User: The target is an aldo/keto reductase from the Terrabacteria group: MKSGIAREDVFLVSKVWIQDAGYDRTIRSFEKTLENLQTDYLDLYLIHMPYGDYYGSWRAMEKLYRDGRIKAIGVCNFEADRLVDLILSHEVMPAVNQIEIHPFCQQKELRKVMEMYDIRMTAWAPFVEGRSGIFQNDTLAAIGSAYNKTPAQVILRWLIQEGIAVIPKSVHRERIEENFMVDDFQLADAEMEKIRDMDTRDTMILAIRSLDEVYRLHEIRFEQ

The starting nanobody, numbered sequentially like the target: QVQLQESGGGLVQAGGSLRLSCAASGTIFFLSVLGWYRQAPGKERELVASILSQGRTNYADSVKGRFTISRDNAKNTVYLQMNSLKPEDTAVYYCAVKEGRTKDPEGNYDYWGQGTQVTVSS

This is the structural model for those sequences.
């Protein structure tokens, strides 16, 4: 923890895991999170996975949001059907949906739905966790060489130009772009299109609808 | 507490340009919907331009093609570039921020600036 940083200068994000889904369980997990972080409020609180009693979790989060305990509420890993059902069933709109996005999985159809509702699309695993040869990809390397930039920098610039947010977890948000040196160039339309053509239309890390994944994720426990 | 500070207004001849800026503090800016409104003497405040959190823009018909709204999330600042200004663009221009996340997205901005005067002479 950095000494001397004011609370209002820190953007705190947390998520409620499957084990704590449900109205009362979410409230207890939230209060424990505040104790552990030594704060009275969160900036952003997210449903981590669309499993378990996540409608109960959402209702708890709506209450906490209306009470000023959470500044924004959202979800992770919601596909379009679940996202729209959540929206139609509740009063408060999610501010974000954090999903697997990288050049090989671009979520184009989900993006259209989220744009309709002005729900901010945010990425996890933008570098495919280093897999699938992403840092050695010929298309990204060729684009980057024209700007003297790495494939990672090209991916980050692509996300910025697609309007896909990078949410800081526990650091100052405005420093992320400066720390990766991606503000000094802009990809051309033709280059953006080449990256769009890399989309396989499938996830590579999290297969949210597979039975194996449902069993695996329900076995994971996080200590509070 | 949310605070909005407009700047960039002034006197300009018809056909000229101005750029308005609005710096925001106390809000989660990248999740906010931002708008520019204007109010001419004796008239109701009207929407000029808006920009959604994901970047989609909307413009009043009277300013399409002449005005451009943009946002810089790193600086928590929204801009209105006004080109080809006409005397009828004369008004006080207000910056507005919507933070609310209810299903009623229309017309209910939560926070407003003090306004900046734009005067376009013929």
């Amino acid at each position: 923890m950095k000494s001397g940083i004011a609370r209002e200068d820190v953007f705190l994000v947390s998520k409620v895991w499957i084990q704590d889904a449900g109205y009362d369980r979410t409230i207890r997990s939230f209060e424990k999170t505040l104790e552990n972080l030594q704060t009275d409020y969160l900036d952003l609180y997210l449903i981590h996975m669309p499993y378990g009693d996540y409608y109960g979790s959402w209702r708890a989060m709506e209450k906490l949001y209306r009470d000023g305990r959470i500044k924004a509420i959202g979800v992770c890993n919601f596909e379009a059907d679940r996202l729209v059902d959540l929206i139609l069933s509740h009063e408060v709109m999610p501010a974000v949906n954090q999903i697997e996005i990288h050049p090989f999985c671009q979520q184009k159809e989900l993006r259209k739905v989220m744009e309709m509702y002005d729900i901010r699309m945010t990425a996890w695993a933008p570098f495919v966790e280093g897999r699938s040869g992403i840092f050695q990809n010929d298309t990204l390397a060729a684009i980057g060489s024209a700007y003297n930039k790495t494939p990672a920098q090209v991916i980050l610039r692509w996300l910025i130009q697609e309007g896909i947010a990078v949410i800081p977890k526990s650091v100052h948000r405005e420093r992320i772009e400066e720390n990766f040196m991606v503000d000094d160039f802009q990809l051309a339309d033709a280059e953006m299109e080449k990256i769009r053509d890399m989309d396989t239309r499938d996830t590579m890390i999290l297969a949210i609808r597979s039975l194996d994944e449902v069993y695996r994720l329900h076995e994971i426990r996080f200590e509070q | 507490q949310v605070q909005l500070q407009e700047s960039g207004g002034g006197l300009v001849q018809a056909g000229g340009s101005l750029r308005l800026s609005c710096a925001a503090s106390g809000t989660i800016f990248f999740l906010s919907v931002l708008g520019w409104y204007r109010q001419a003497p004796g008239k109701e405040r009207e929407l000029v331009a808006s920009i959604l959190s994901q970047g989609r823009t909307n413009y009043a018909d009277s300013v399409k093609g002449r005005f451009t709204i943009s946002r810089d999330n790193a600086k928590n600042t929204v801009y209105l570039q006004m080109n080809s200004l006409k005397p009828e663009d004369t008004a006080v221009y207000y910056c507005a921020v919507k933070e609310g996340r209810t299903k009623d997205p229309e017309g209910n901005y939560d926070y407003w600036g003090q306004g900046t005067q734009v005067t376009v002479s013929s």

Reply: Every structure and binding outcome here comes from computation, not from experiment.

User: What do L52F and S53K do in the binder's CDR2? Leu52 rests against target Asp118, and Ser53 hydrogen-bonds to it.

Reply: Predicted affinity decreases sharply, so the starting design remains the current lead. No reliable binding position emerges. Larger side chains may crowd Asp118, though either change could be responsible.

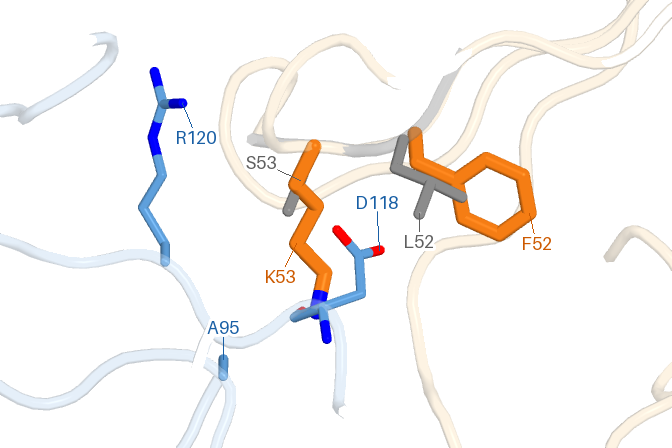
L52F and S53K near target Ala95, Asp118 and Arg120, with old side chains gray, new ones orange and target residues blue. Here and below, any dashes link polar atoms that lie close in one sampled model; the discussion ignores those that don't recur across predictions.

User: What about T27V in CDR1 with P105L in CDR3? Neither old residue holds a steady contact.

Reply: This candidate is computed to be favorable and becomes the current lead. Val27 still has no consistent partner, but Leu105 lies against target Tyr117 and Asp118. That added contact may help, although neither change is tested alone.

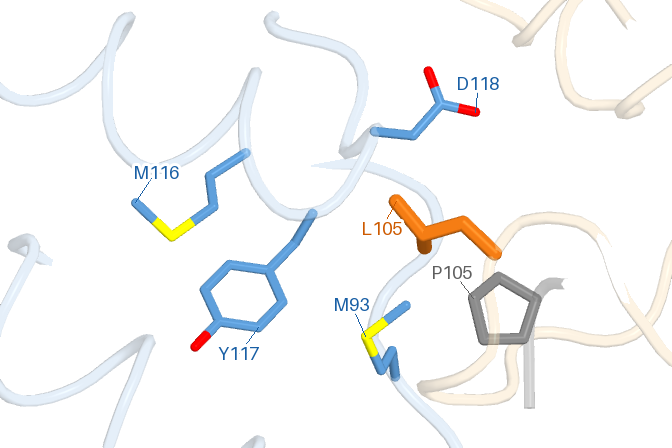
P105L beside target Met116, Tyr117 and Asp118.

User: And I28Y with S53D? Ile28 leans on target Phe11 and Lys71, while Ser53 now hydrogen-bonds to both Asp118 and Arg120.

Reply: The candidate is far less likely to bind, by the model, and has no dependable pose. Aspartate could be repelled by Asp118, or tyrosine may be too large beside Phe11.

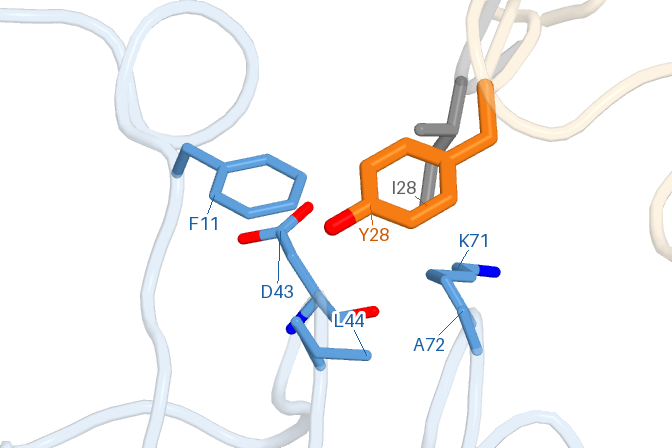
I28Y, overlaid on the earlier design's pose, near target Phe11, Asp43 and Lys71.

User: Suppose I28V, V33H, S53K and R101Y come together. Ile28 and Ser53 sit as before, and Val33 grazes target Asp118. Arg101, in CDR3, lies against Met93 and Ala95 and hydrogen-bonds to the backbones of Met93, Tyr117 and Asp118.

Reply: The combination is computed to be strongly unfavorable. Val28 keeps the same partners, His33 hydrogen-bonds to Asp118, and Lys53 forms a salt bridge with it. Tyr101 meets Tyr65, Ala72 and Ala95 but loses arginine's hydrogen bonds, which may outweigh those gains.

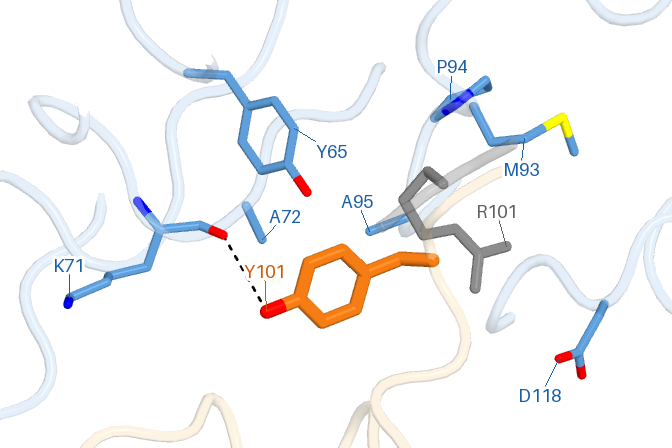
R101Y among target Tyr65, Ala72, Met93, Ala95 and Asp118.

User: How about R101K and L105W? Arg101 spans target Met93 to Asp118, and Leu105 touches Tyr117 and Asp118.

Reply: Predicted affinity decreases, and the current lead stands. Lys101 keeps most of arginine's contacts and forms a salt bridge with Asp118, but misses the Tyr117 backbone. Trp105 finds no steady partner. Weaker contact around Tyr117 may be the cost.

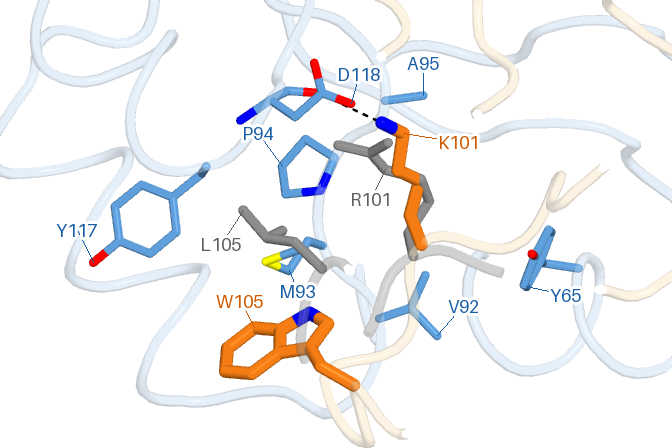
R101K and L105W near target Met93, Tyr117 and Asp118.

User: What of V33H, R56F, R101Y and L105Y? Val33 brushes target Asp118, Arg56 hydrogen-bonds to the Glu115 backbone, and Arg101 and Leu105 both reach Tyr117 and Asp118.

Reply: By the model, binding becomes much less likely, and the binder shifts. His33 bonds to Asp118, but Phe56 merely rests on Glu115, Tyr101 keeps only Ala95, and Tyr105 makes no lasting contact. These rings probably cannot replace the arginines' hydrogen bonds to the target backbone.

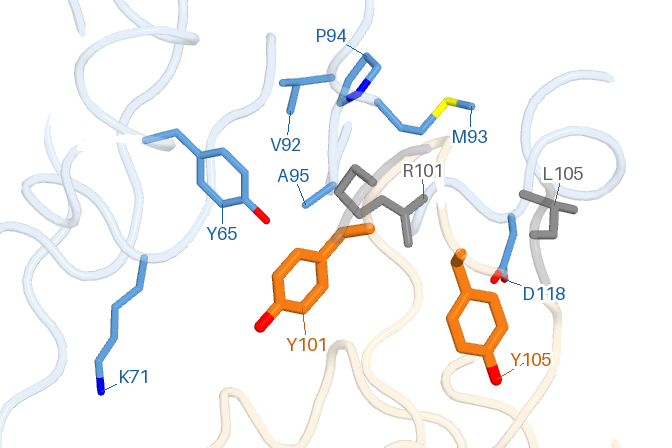
R101Y and L105Y near target Met93, Ala95 and Asp118.

User: And L52I with G100F? Leu52 sits against target Asp118, and Gly100 only skims Tyr65.

Reply: Predicted affinity decreases steeply. Ile52 still meets Asp118, and Phe100 lies on Tyr65 and Arg66. However, binder Arg101 no longer nestles against Met93, and Leu105 leaves Tyr117. Replacing flexible glycine with a bulky ring may distort CDR3.

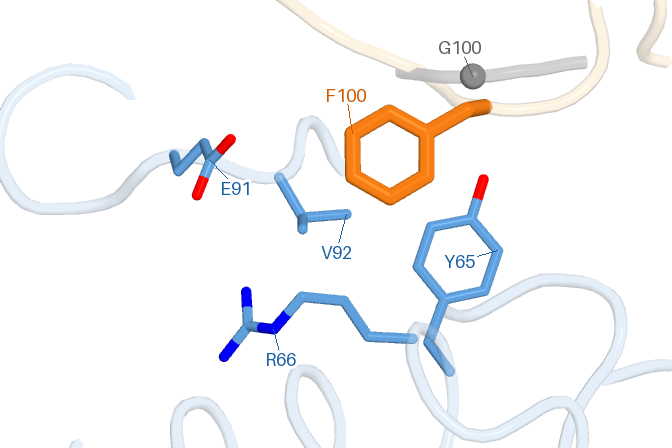
G100F beside target Tyr65 and Arg66.

User: What happens with F30I and K103V? Phe30 contacts target Phe11, and its backbone bonds to Arg120. Lys103 lies along Ile87 and Met93 and hydrogen-bonds to the backbones of Ile87 and His90.

Reply: This pair is computed to be highly unfavorable, with no trustworthy placement. Valine lacks the amine that lysine offers to backbone carbonyls, and isoleucine gives up an aromatic pairing with Phe11. Either loss could matter.

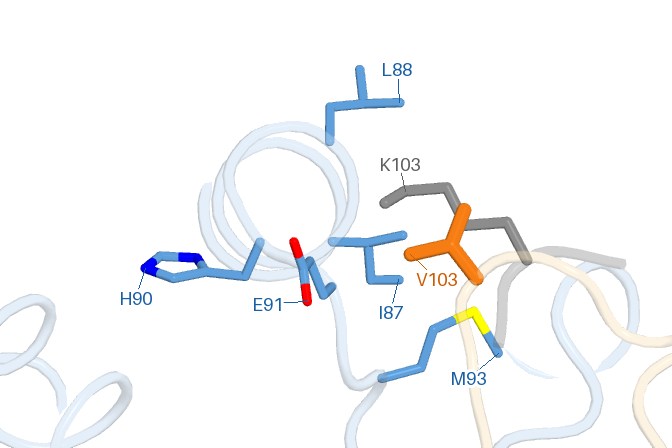
K103V near target Ile87, His90 and Met93.

User: How do V33T and Q54V fare? Val33 grazes target Asp118. Gln54 touches Glu115 and Asp118, bonding to the Glu115 backbone and, through its own backbone, to Asp118.

Reply: Predicted affinity increases, making this the current lead. Thr33 still only grazes Asp118. Val54 loses the Glu115 bond but keeps the other contacts and adds Arg120. Binder Arg101 gains a backbone bond to Tyr65, and Lys103 one to Glu91, while Leu105 loses its contacts. Compact valine may seat the loops better, though Thr33 could contribute.

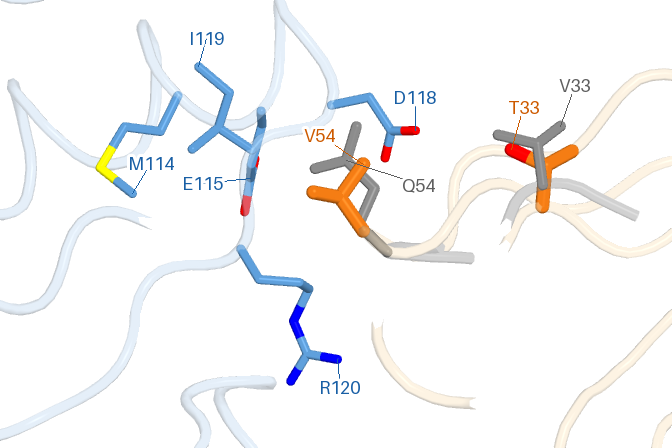
Q54V and V33T near target Glu115, Asp118 and Arg120.

User: What about L31Y with R101I? Leu31 rests on target Ala95, Val96 and Arg120. Arg101 now links Tyr65, Met93, Ala95 and Asp118, with a salt bridge to the last.

Reply: Binding is far less likely, by the model, and no convincing pose is found. Isoleucine cannot form that salt bridge, and tyrosine may overfill the space beside Ala95.

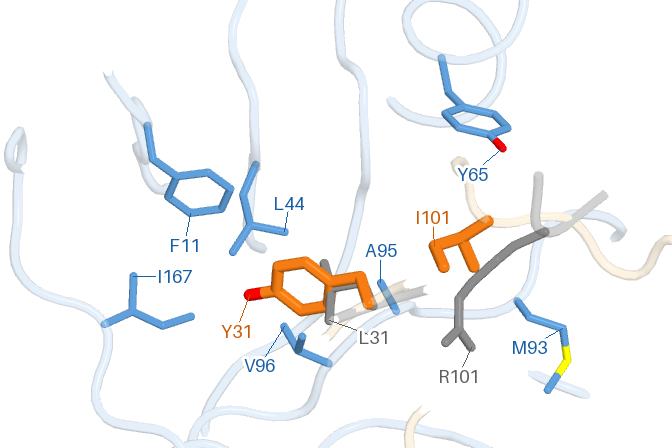
R101I and L31Y near target Met93, Ala95 and Val96.

User: Consider F30L, L52K, R101M and T102R. Phe30 touches target Phe11 and Arg120, Leu52 and Arg101 both meet Asp118, and Thr102 skims Tyr65, Glu91 and Val92.

Reply: The set is computed to be very unfavorable. Leu30 loses Phe11, Lys52 touches Asp118 without a salt bridge, and Arg102 makes only glancing contact. Met101 settles among Tyr65, Ala72, Ile73, Val92 and Ala95, but Asp118 loses its bonds to both that position and the Ser53 side chain. Extra nonpolar contact apparently does not compensate.

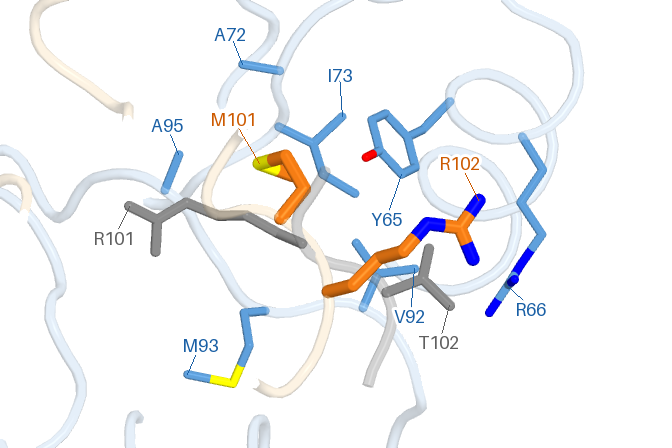
R101M and T102R near target Tyr65, Ala72, Val92 and Ala95.

User: And G26Q, I28K, T33N and S53N? Gly26 has no steady partner, Ile28 touches target Phe11, Asp43 and Lys71, Thr33 brushes Asp118, and Ser53 hydrogen-bonds to it.

Reply: Predicted affinity decreases greatly, and the binder's position is uncertain. Lys28 would bring positive charge beside Lys71, and asparagine may not fit where serine does, but the cause cannot be isolated.

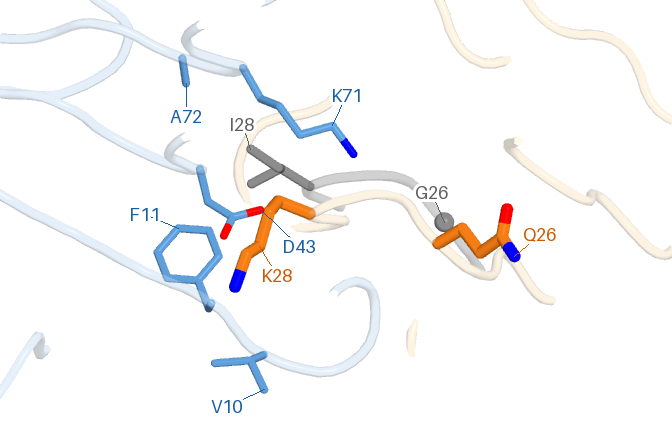
I28K and G26Q, overlaid on the earlier design's pose, near target Phe11, Asp43 and Lys71.

User: What do G26T, I28L, L31I and T102S give? Gly26 and Ile28 sit as before, Leu31 covers target Ala95, Val96 and Arg120, and Thr102 lightly touches Tyr65, Glu91 and Val92.

Reply: This candidate is more likely to bind, by the model, and takes over as the current lead. Thr26 and Ser102 add no contacts, Leu28 drops Asp43, and Ile31 drops Val96. Yet binder Val27 now reaches Asp9 and Phe11, and Phe30 reaches Ile167. The changes together may settle CDR1 more snugly around Phe11.

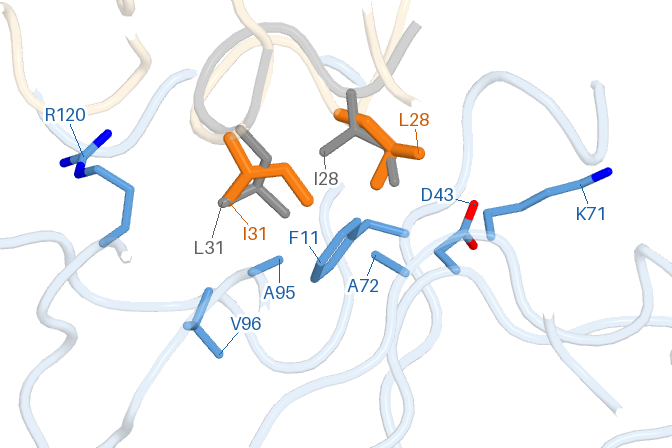
I28L and L31I near target Phe11, Lys71, Ala95 and Arg120.

User: How about V27F with L28I? Val27 touches target Asp9 and Phe11, and Leu28 touches Phe11 and Lys71.

Reply: The pair is computed to be unfavorable. Phe27 adds Val10, but Ile28 and binder Phe30 both lose Phe11. Since Ile28 reaches Phe11 in earlier designs, the new ring may be displacing its neighbors.

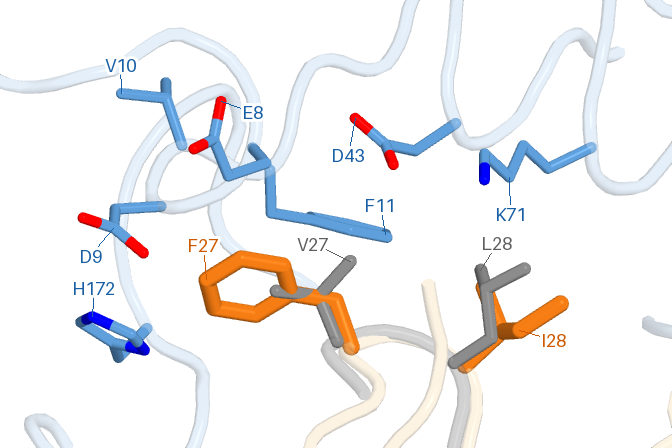
V27F and L28I near target Asp9, Val10, Phe11 and Lys71.

User: Which design is best overall?

Reply: The current lead, which carries G26T, T27V, I28L, L31I, V33T, Q54V, T102S and P105L. Its modelled interface is confident, and its predicted affinity is far above that of the starting design.

Its sequence is: QVQLQESGGGLVQAGGSLRLSCAASTVLFFISTLGWYRQAPGKERELVASILSVGRTNYADSVKGRFTISRDNAKNTVYLQMNSLKPEDTAVYYCAVKEGRSKDLEGNYDYWGQGTQVTVSS

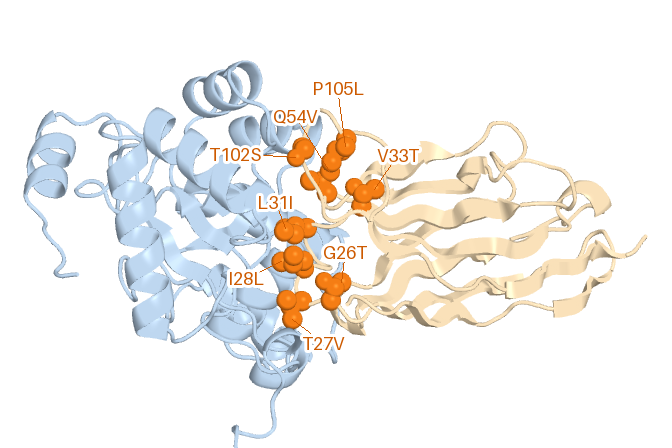
The whole final complex, with the target pale blue, the binder pale orange and side chains that differ from the start as orange spheres.

User: What does this target want from a binder?

Reply: The predictions favor nonpolar CDR1 side chains around target Phe11: modest aliphatic ones at binder positions 27 and 28, and phenylalanine at 30. An aliphatic residue at 31 suits Ala95 and Arg120.

Around target Asp118, they favor leucine at binder position 52, a small hydrogen-bonding serine at 53 and compact valine at 54. They also favor long, basic side chains that bond to the target backbone: Arg56 to Glu115, Lys103 to Ile87 and His90, and Arg101 to Asp118, where it also forms a salt bridge.

The predictions disfavor candidates that replace Ser53, Arg101 or Phe30, or that add aromatic rings at 27, 28, 31, 52, 100 or 105. Because changes always come in groups, these preferences are inferences rather than isolated effects.